Researcher: The target is the omega subunit of DNA-directed RNA polymerase: MARVTVDDCLKRIPNRFQMTLAAAHRARQLANGATPLVDPEKHKPTVVALKEMGAGKVGLEVLNRGQA

The starting design is a 91-residue minibinder: PSKEEIIEPPINDAKDAVEDILEANGGDASPDTVATAAIIGFLARMIGVFKKTKSRKKKLELTEIGVKRFSEFMGPEQGQILRAHLLYMIQ

Computed backbone of the complex, before any changes:
Amino acid sequence: MARVTVDDCLKRIPNRFQMTLAAAHRARQLANGATPLVDPEKHKPTVVALKEMGAGKVGLEVLNRGQA
Amino acid sequence: PSKEEIIEPPINDAKDAVEDILEANGGDASPDTVATAAIIGFLARMIGVFKKTKSRKKKLELTEIGVKRFSEFMGPEQGQILRAHLLYMIQ
């Protein structure tokens, strides 16, 4: 039930490069202290970023605004 | 100081990201999810090093090295996509 997959992320952002790059930027934001938008469940920033994107809480705006 | 200090970590960060996603899923994840986690870990590290580097010429050098390493693991198509993004960011 609490599995972390990329299926929902890819459905929301079909371009794998943009999806992974957005997740990478978000993971960096979380590592630098940004507030998680989902329950982090003690997961590390990469996993939390994927959970946020799969839930639709964060998307390509991380990339399109540049270096947010 | 050696330039390999800046570049070598991206491979290790990919492994760390894979381990993190596997741990979160009880040790089992689809090959696509594992590959995606590796890419994210690699990219997150590259972005961090890229942002810390102020020289345009050094950013271009990092792009070349990172794309080469990325292409060796993930294939030339994804390497081209990464190159295009990094070159766009340098402008």
């Amino acid at each position: 039930m609490a599995r972390v997959t990329v299926d929902d992320c890819l459905k929301r952002i079909p371009n794998r490069f943009q999806m992974t790059l957005a997740a990478a930027h978000r993971a960096r934001q979380l590592a630098n202290g940004a507030t998680p938008l989902v329950d982090p469940e003690k997961h590390k920033p990469t996993v939390v970023a994927l959970k946020e994107m799969g839930a639709g809480k964060v998307g390509l705006e991380v990339l399109n605004r540049g270096q947010a | 100081p050696s330039k390999e200090e800046i570049i070598e970590p991206p491979i290790n960060d990919a492994k760390d990201a894979v381990e993190d996603i596997l741990e979160a899923n009880g040790g089992d994840a689809s090959p696509d999810t594992v590959a995606t986690a590796a890419i994210i870990g690699f990219l997150a590290r590259m972005i961090g090093v890229f942002k810390k580097t102020k020289s345009r010429k050094k950013k271009l050098e990092l792009t070349e090295i990172g794309v080469k390493r990325f292409s060796e693991f993930m294939g030339p198509e994804q390497g081209q996509i990464l190159r295009a993004h990094l070159l766009y960011m340098i402008q």

Where do they meet?

Modeller: Binder helix 2 lies along the target helix running from R16 to R28. Helix 1 meets target R3 and V4 and the stretch from H43 to V47, while helix 4 covers target F17 and L21. All structures and binding effects here are computational predictions, still to be checked by experiment.

Researcher: What does I40T do in binder helix 2?

Modeller: It is expected to enhance affinity and becomes the incumbent. Isoleucine touches target T20, A23, A24, T46 and L50; threonine keeps only A23, A24 and T46. Meanwhile, binder D32 gains contact with target V6, and binder T33 hydrogen-bonds to the V6 backbone. The smaller side chain may let the helix settle more comfortably.

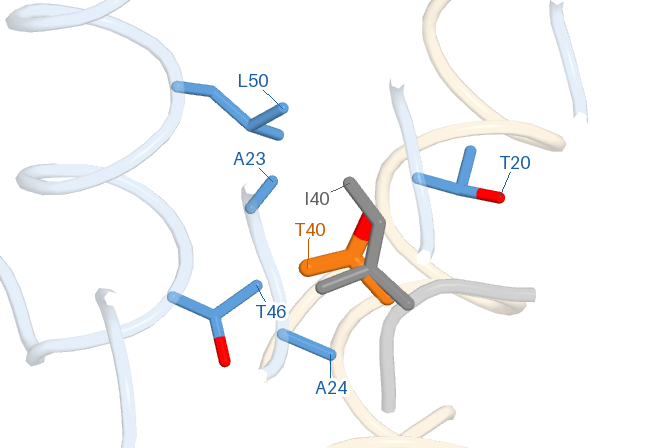
I40T, with the old side chain gray, the new one orange, and target T20, A23, A24, T46 and L50 blue. These views use one predicted model apiece and draw its polar contacts as dashes; the text follows the consensus of the predictions, so the two can differ.

Researcher: With T40 carried forward, what about A37T in the same helix?

Modeller: The modelled interface deteriorates. Alanine only grazes target T46 and L50, whereas threonine rests against L50. Binder M74 gains contact with target R16, but binder D32 leaves target V6. The branched side chain may be awkward to accommodate.

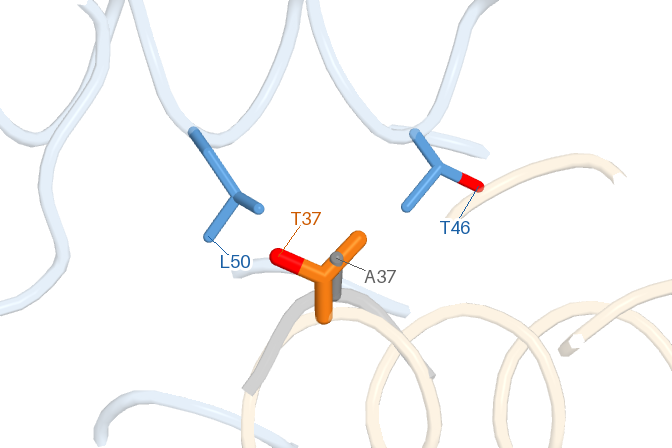
A37T beside target T46 and L50.

Researcher: And Q78E, in helix 4?

Modeller: That is predicted to destabilize the complex. Glutamine brushes target F17, and glutamate has no lasting target contact. A charge near an aromatic ring may be unwelcome, though so faint a contact explains little.

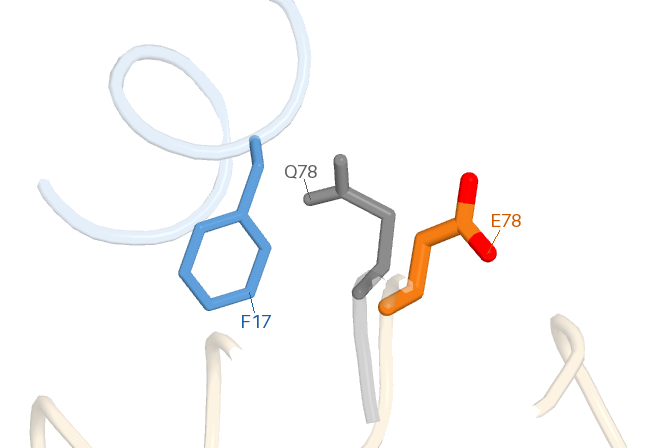
Q78E with target F17.

Researcher: How does I81V fare, also in helix 4?

Modeller: Predicted affinity is essentially unchanged, so the incumbent stays. Both side chains lean on target F17, suggesting that isoleucine's extra carbon adds little.

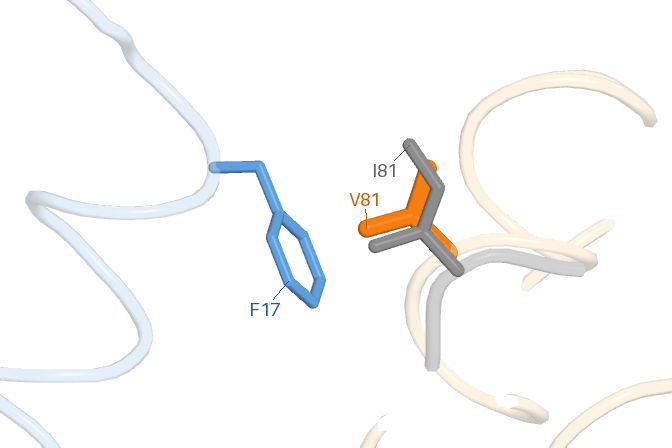
I81V alongside target F17.

Researcher: What happens with D20P in helix 1?

Modeller: The modelled interface deteriorates sharply. In the incumbent, aspartate touches target H43 and V47 and hydrogen-bonds to H43 and the K44 backbone. Proline merely rests against K44, and binder A17 loses target T46. Proline cannot replace those hydrogen bonds and probably distorts the helix too.

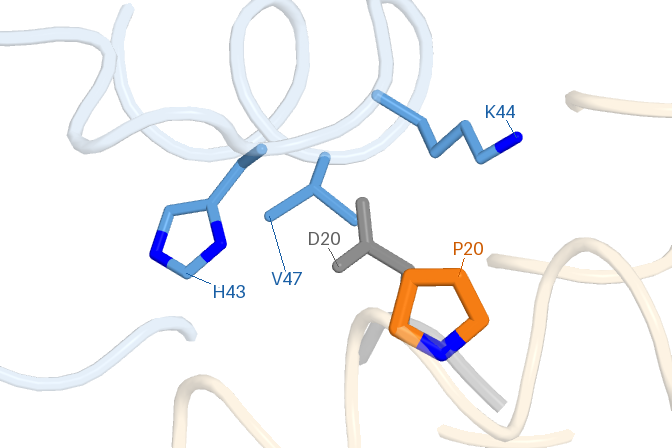
D20P with target H43, K44 and V47.

Researcher: And N25W, further along that helix?

Modeller: It is expected to reduce affinity greatly. Asparagine fits against target R3 and V4 and hydrogen-bonds to the V4 backbone; tryptophan meets target V47 instead. Binder I21 also loses V4, and binder D32 and T33 lose their links to target V6. The bulky ring seems to disrupt the hold on the target's N-terminal segment.

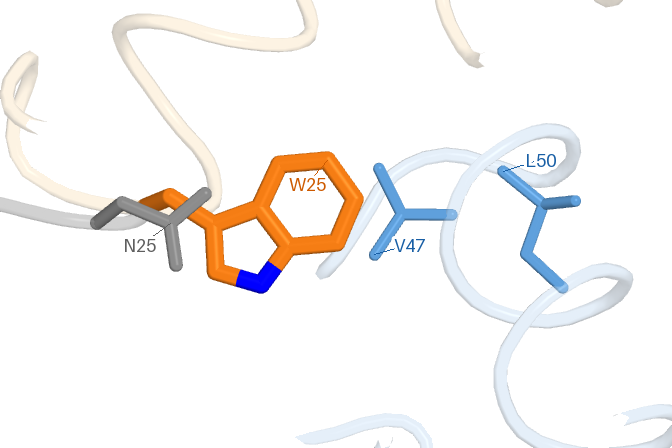
N25W, with the old binder laid onto the new pose, near target V47 and L50.

Researcher: What does A17G do in helix 1?

Modeller: This variant is predicted to destabilize the complex. Alanine's methyl group sits against target T46, while glycine only skims target V47. Removing the methyl probably costs both packing and helix stability.

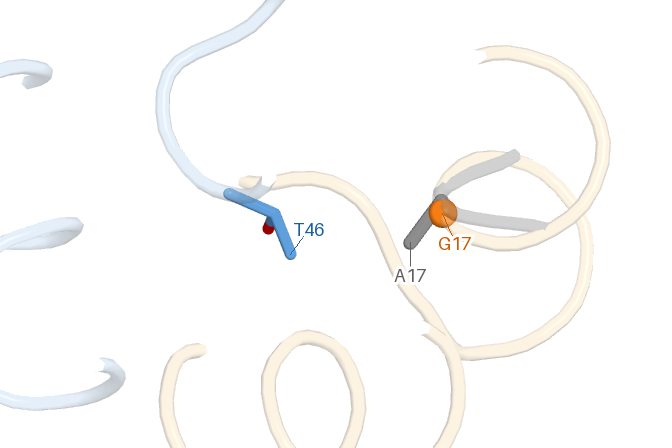
A17G beside target T46.

Researcher: How about D32L in helix 2?

Modeller: The mutation is expected to reduce affinity. Leucine keeps contact with target V6 and adds target L10, but gives up aspartate's salt bridge to target R16. Binder T33 also loses its hydrogen bond to V6. The added hydrophobic contact apparently cannot repay these polar losses.

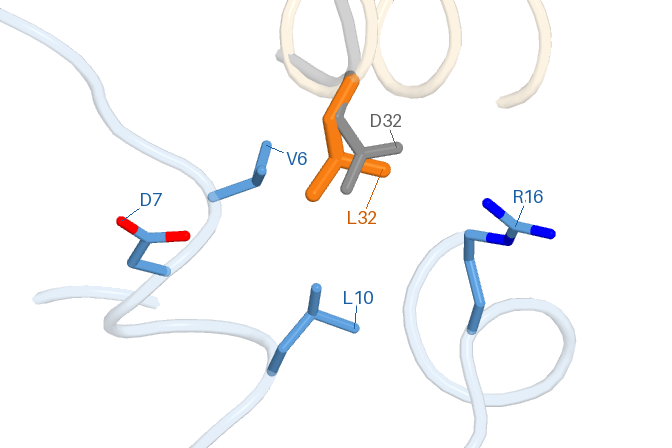
D32L among target V6, D7, L10 and R16.

Researcher: Back in helix 1, what about N25E?

Modeller: The modelled interface deteriorates. Glutamate retains the target R3 contact and the hydrogen bond to the target V4 backbone, but no longer nestles against V4, and binder T33's bond to target V6 disappears. Asparagine's fit therefore seems to matter beyond its own hydrogen bond.

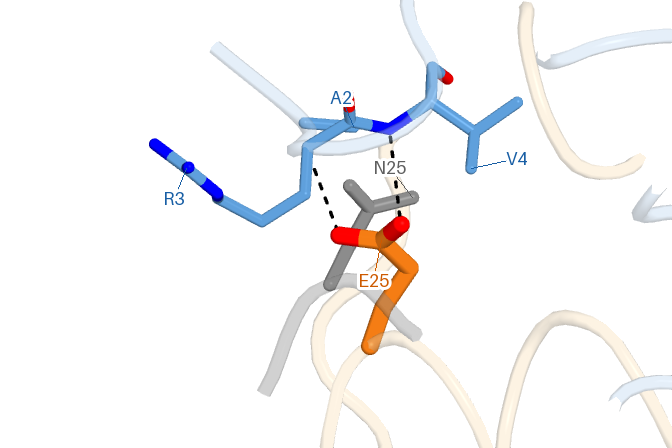
N25E with target A2, R3 and V4.

Researcher: And E23Y in that helix?

Modeller: The complex is predicted to be about as stable as before, and the incumbent stands. Tyrosine lies against target H43, which glutamate scarcely reaches, but the extra contact brings no evident benefit.

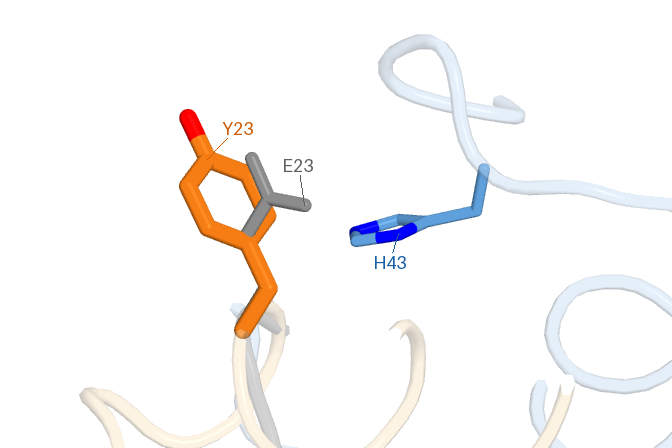
E23Y next to target H43.

Researcher: What comes of T36D in helix 2?

Modeller: Expected affinity stays about level, so T36 remains. Threonine touches target V6 and M19; aspartate touches target R16, M19 and T20 and forms a salt bridge with R16. However, binder D32 loses its own R16 bridge and its V6 contact. This looks like an exchange of partners with no net gain.

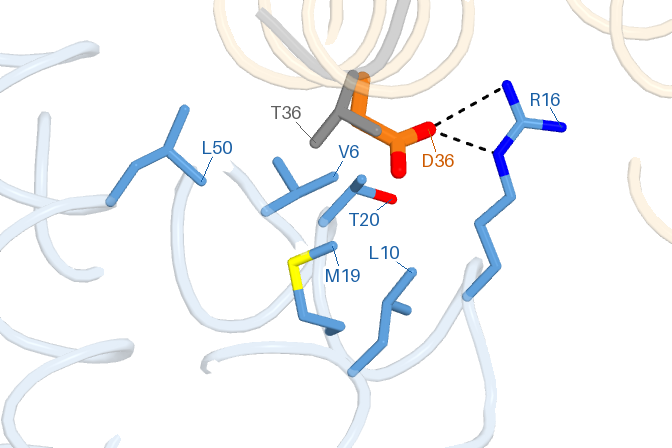
T36D amid target V6, L10, R16, M19, T20 and L50.

Researcher: And D16E in helix 1?

Modeller: The modelled interface is neither better nor worse, and the mutation is not kept. The longer glutamate forms a salt bridge with target K44, which aspartate only brushes. The cost of ordering and desolvating flexible charged side chains may offset their attraction.

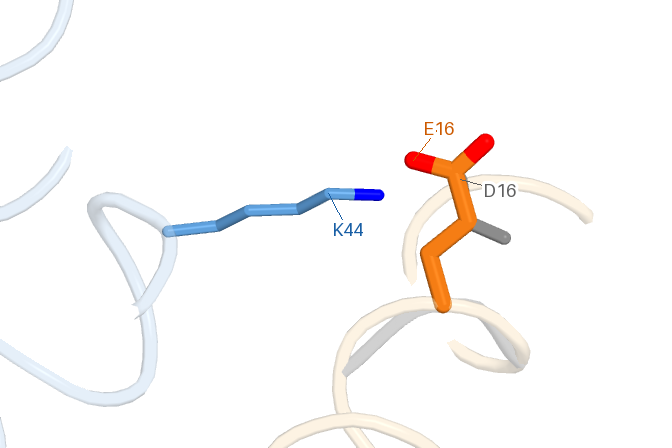
D16E with target K44.

Researcher: What about its neighbour, A17I?

Modeller: It is predicted to destabilize the complex. Isoleucine contacts target T46 just as alanine does, so the contacts alone do not explain the result.

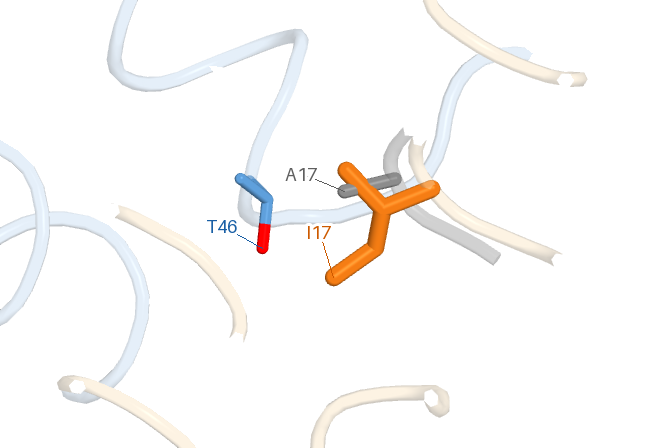
A17I alongside target T46.

Researcher: How does A37L fare in helix 2?

Modeller: This one is expected to reduce affinity. Leucine makes fuller contact with target L50 than alanine does, but binder A17, N25 and D32 lose their packing against target T46, V4 and V6, respectively. As with threonine here, added bulk may push neighbouring surfaces apart.

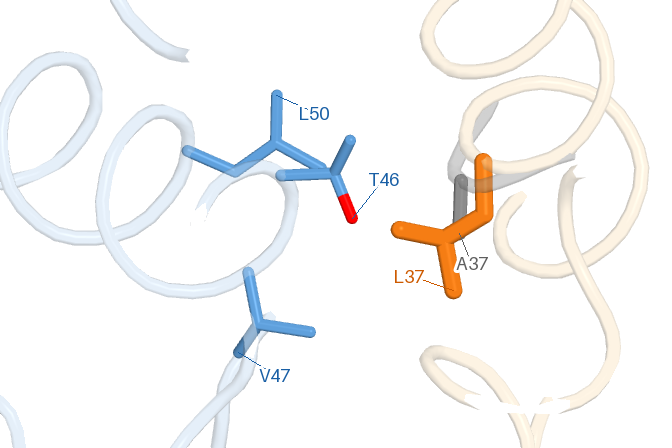
A37L with target T46, V47 and L50.

Researcher: And A17V in helix 1?

Modeller: The modelled interface deteriorates, although valine still meets target T46. Glycine, isoleucine and valine all favor helices less than alanine does, which could account for all three results at this position.

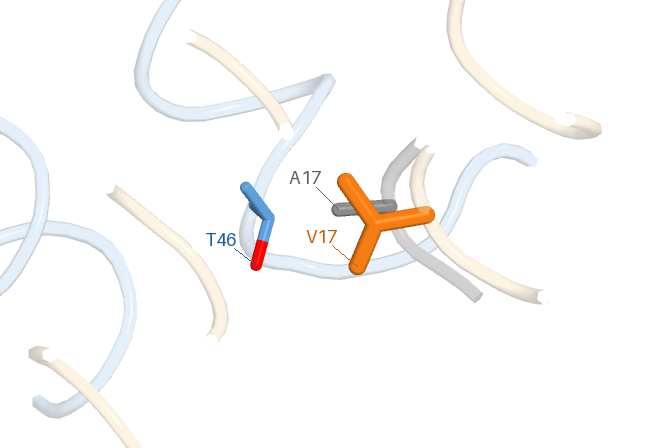
A17V next to target T46.

Researcher: What does G41A do in helix 2?

Modeller: The modelled interface improves greatly, making this variant the incumbent. Glycine hardly reaches target T46, whereas alanine's methyl rests against it. Binder D16 gains a salt bridge with target K44, binder I47 reaches target A24, and binder A84 meets target F17. In exchange, binder I39 leaves target T20, and binder F70 and I81 leave F17. Alanine plausibly fills a small gap while steadying the helix.

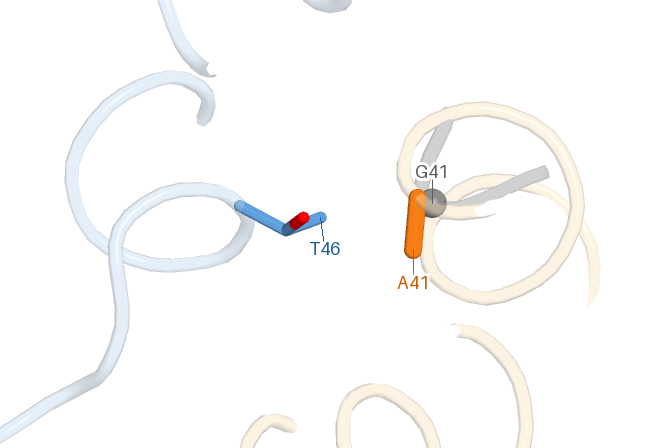
G41A beside target T46.

Researcher: On that I40T+G41A background, what about D16P in helix 1?

Modeller: It is predicted to destabilize the complex severely. The salt bridge to target K44 vanishes, and proline finds no stable partner. Binder D20, I39 and F70 pick up contacts, but those just gained by binder A41, I47 and A84 are lost. Lacking a backbone amide hydrogen, proline probably disturbs helix 1 and shifts the wider interface.

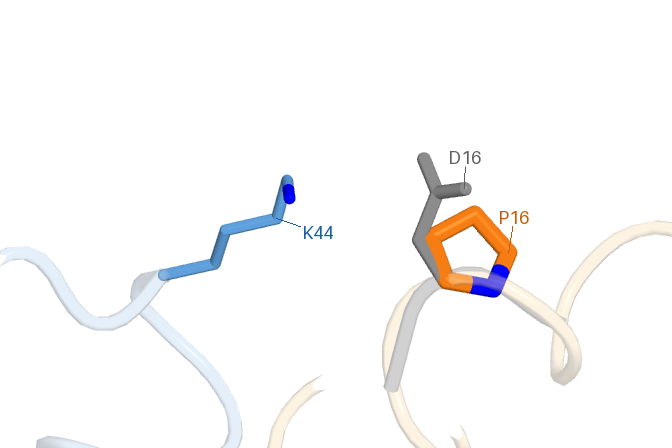
D16P with target K44.

Researcher: And A44F in helix 2?

Modeller: That mutation is expected to reduce affinity substantially. Alanine touches only target A24, while phenylalanine also reaches target A27, R28 and A31, and binder K51 is no longer near the like-charged R28. These changes look favorable and do not explain the outcome, though the ring may be too large to fit without strain.

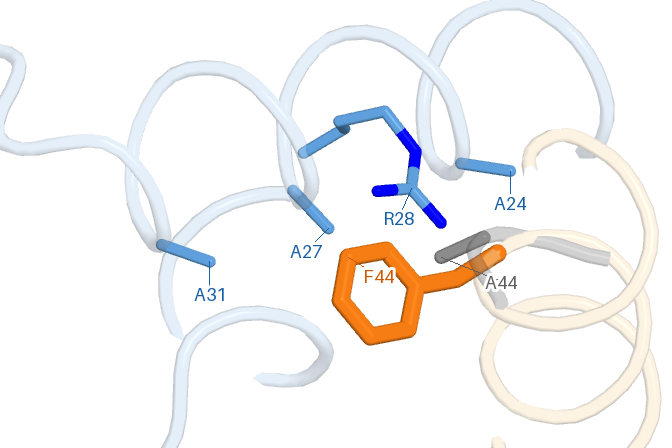
A44F among target A24, A27, R28 and A31.

Researcher: Which design comes out best overall?

Modeller: I40T+G41A, which is expected to enhance affinity greatly over the starting design: PSKEEIIEPPINDAKDAVEDILEANGGDASPDTVATAAITAFLARMIGVFKKTKSRKKKLELTEIGVKRFSEFMGPEQGQILRAHLLYMIQ

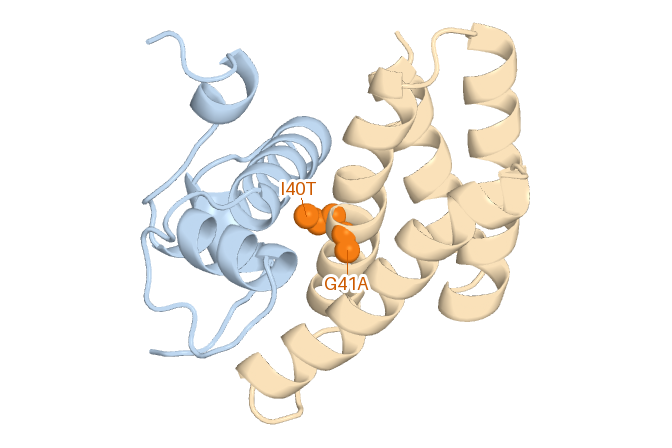
The whole final complex, with the target pale blue, the binder pale orange, and the side chains of I40T+G41A as orange spheres.

Researcher: So what does this target want from a binder?

Modeller: The predictions favor compact side chains facing target A23, A24, T46 and L50: threonine at binder position 40 and alanine at 17, 37, 41 and 44. Around them, they favor polar anchors: binder D20 bonding to target H43 and K44, binder N25 and T33 to the backbone of target V4 and V6, and binder D16 and D32 pairing with target K44 and R16. In the final model, binder A84, H85, Y88 and M89 cover the hydrophobic patch at target F17 and L21.

They disfavor proline at binder positions 16 and 20, glycine at 17 and 41, larger residues at 17, 25, 37 and 44, leucine in place of the acid at 32, and glutamate at 78. An extra contact or salt bridge alone often brings no predicted gain, so judge each mutation by what happens across the whole interface.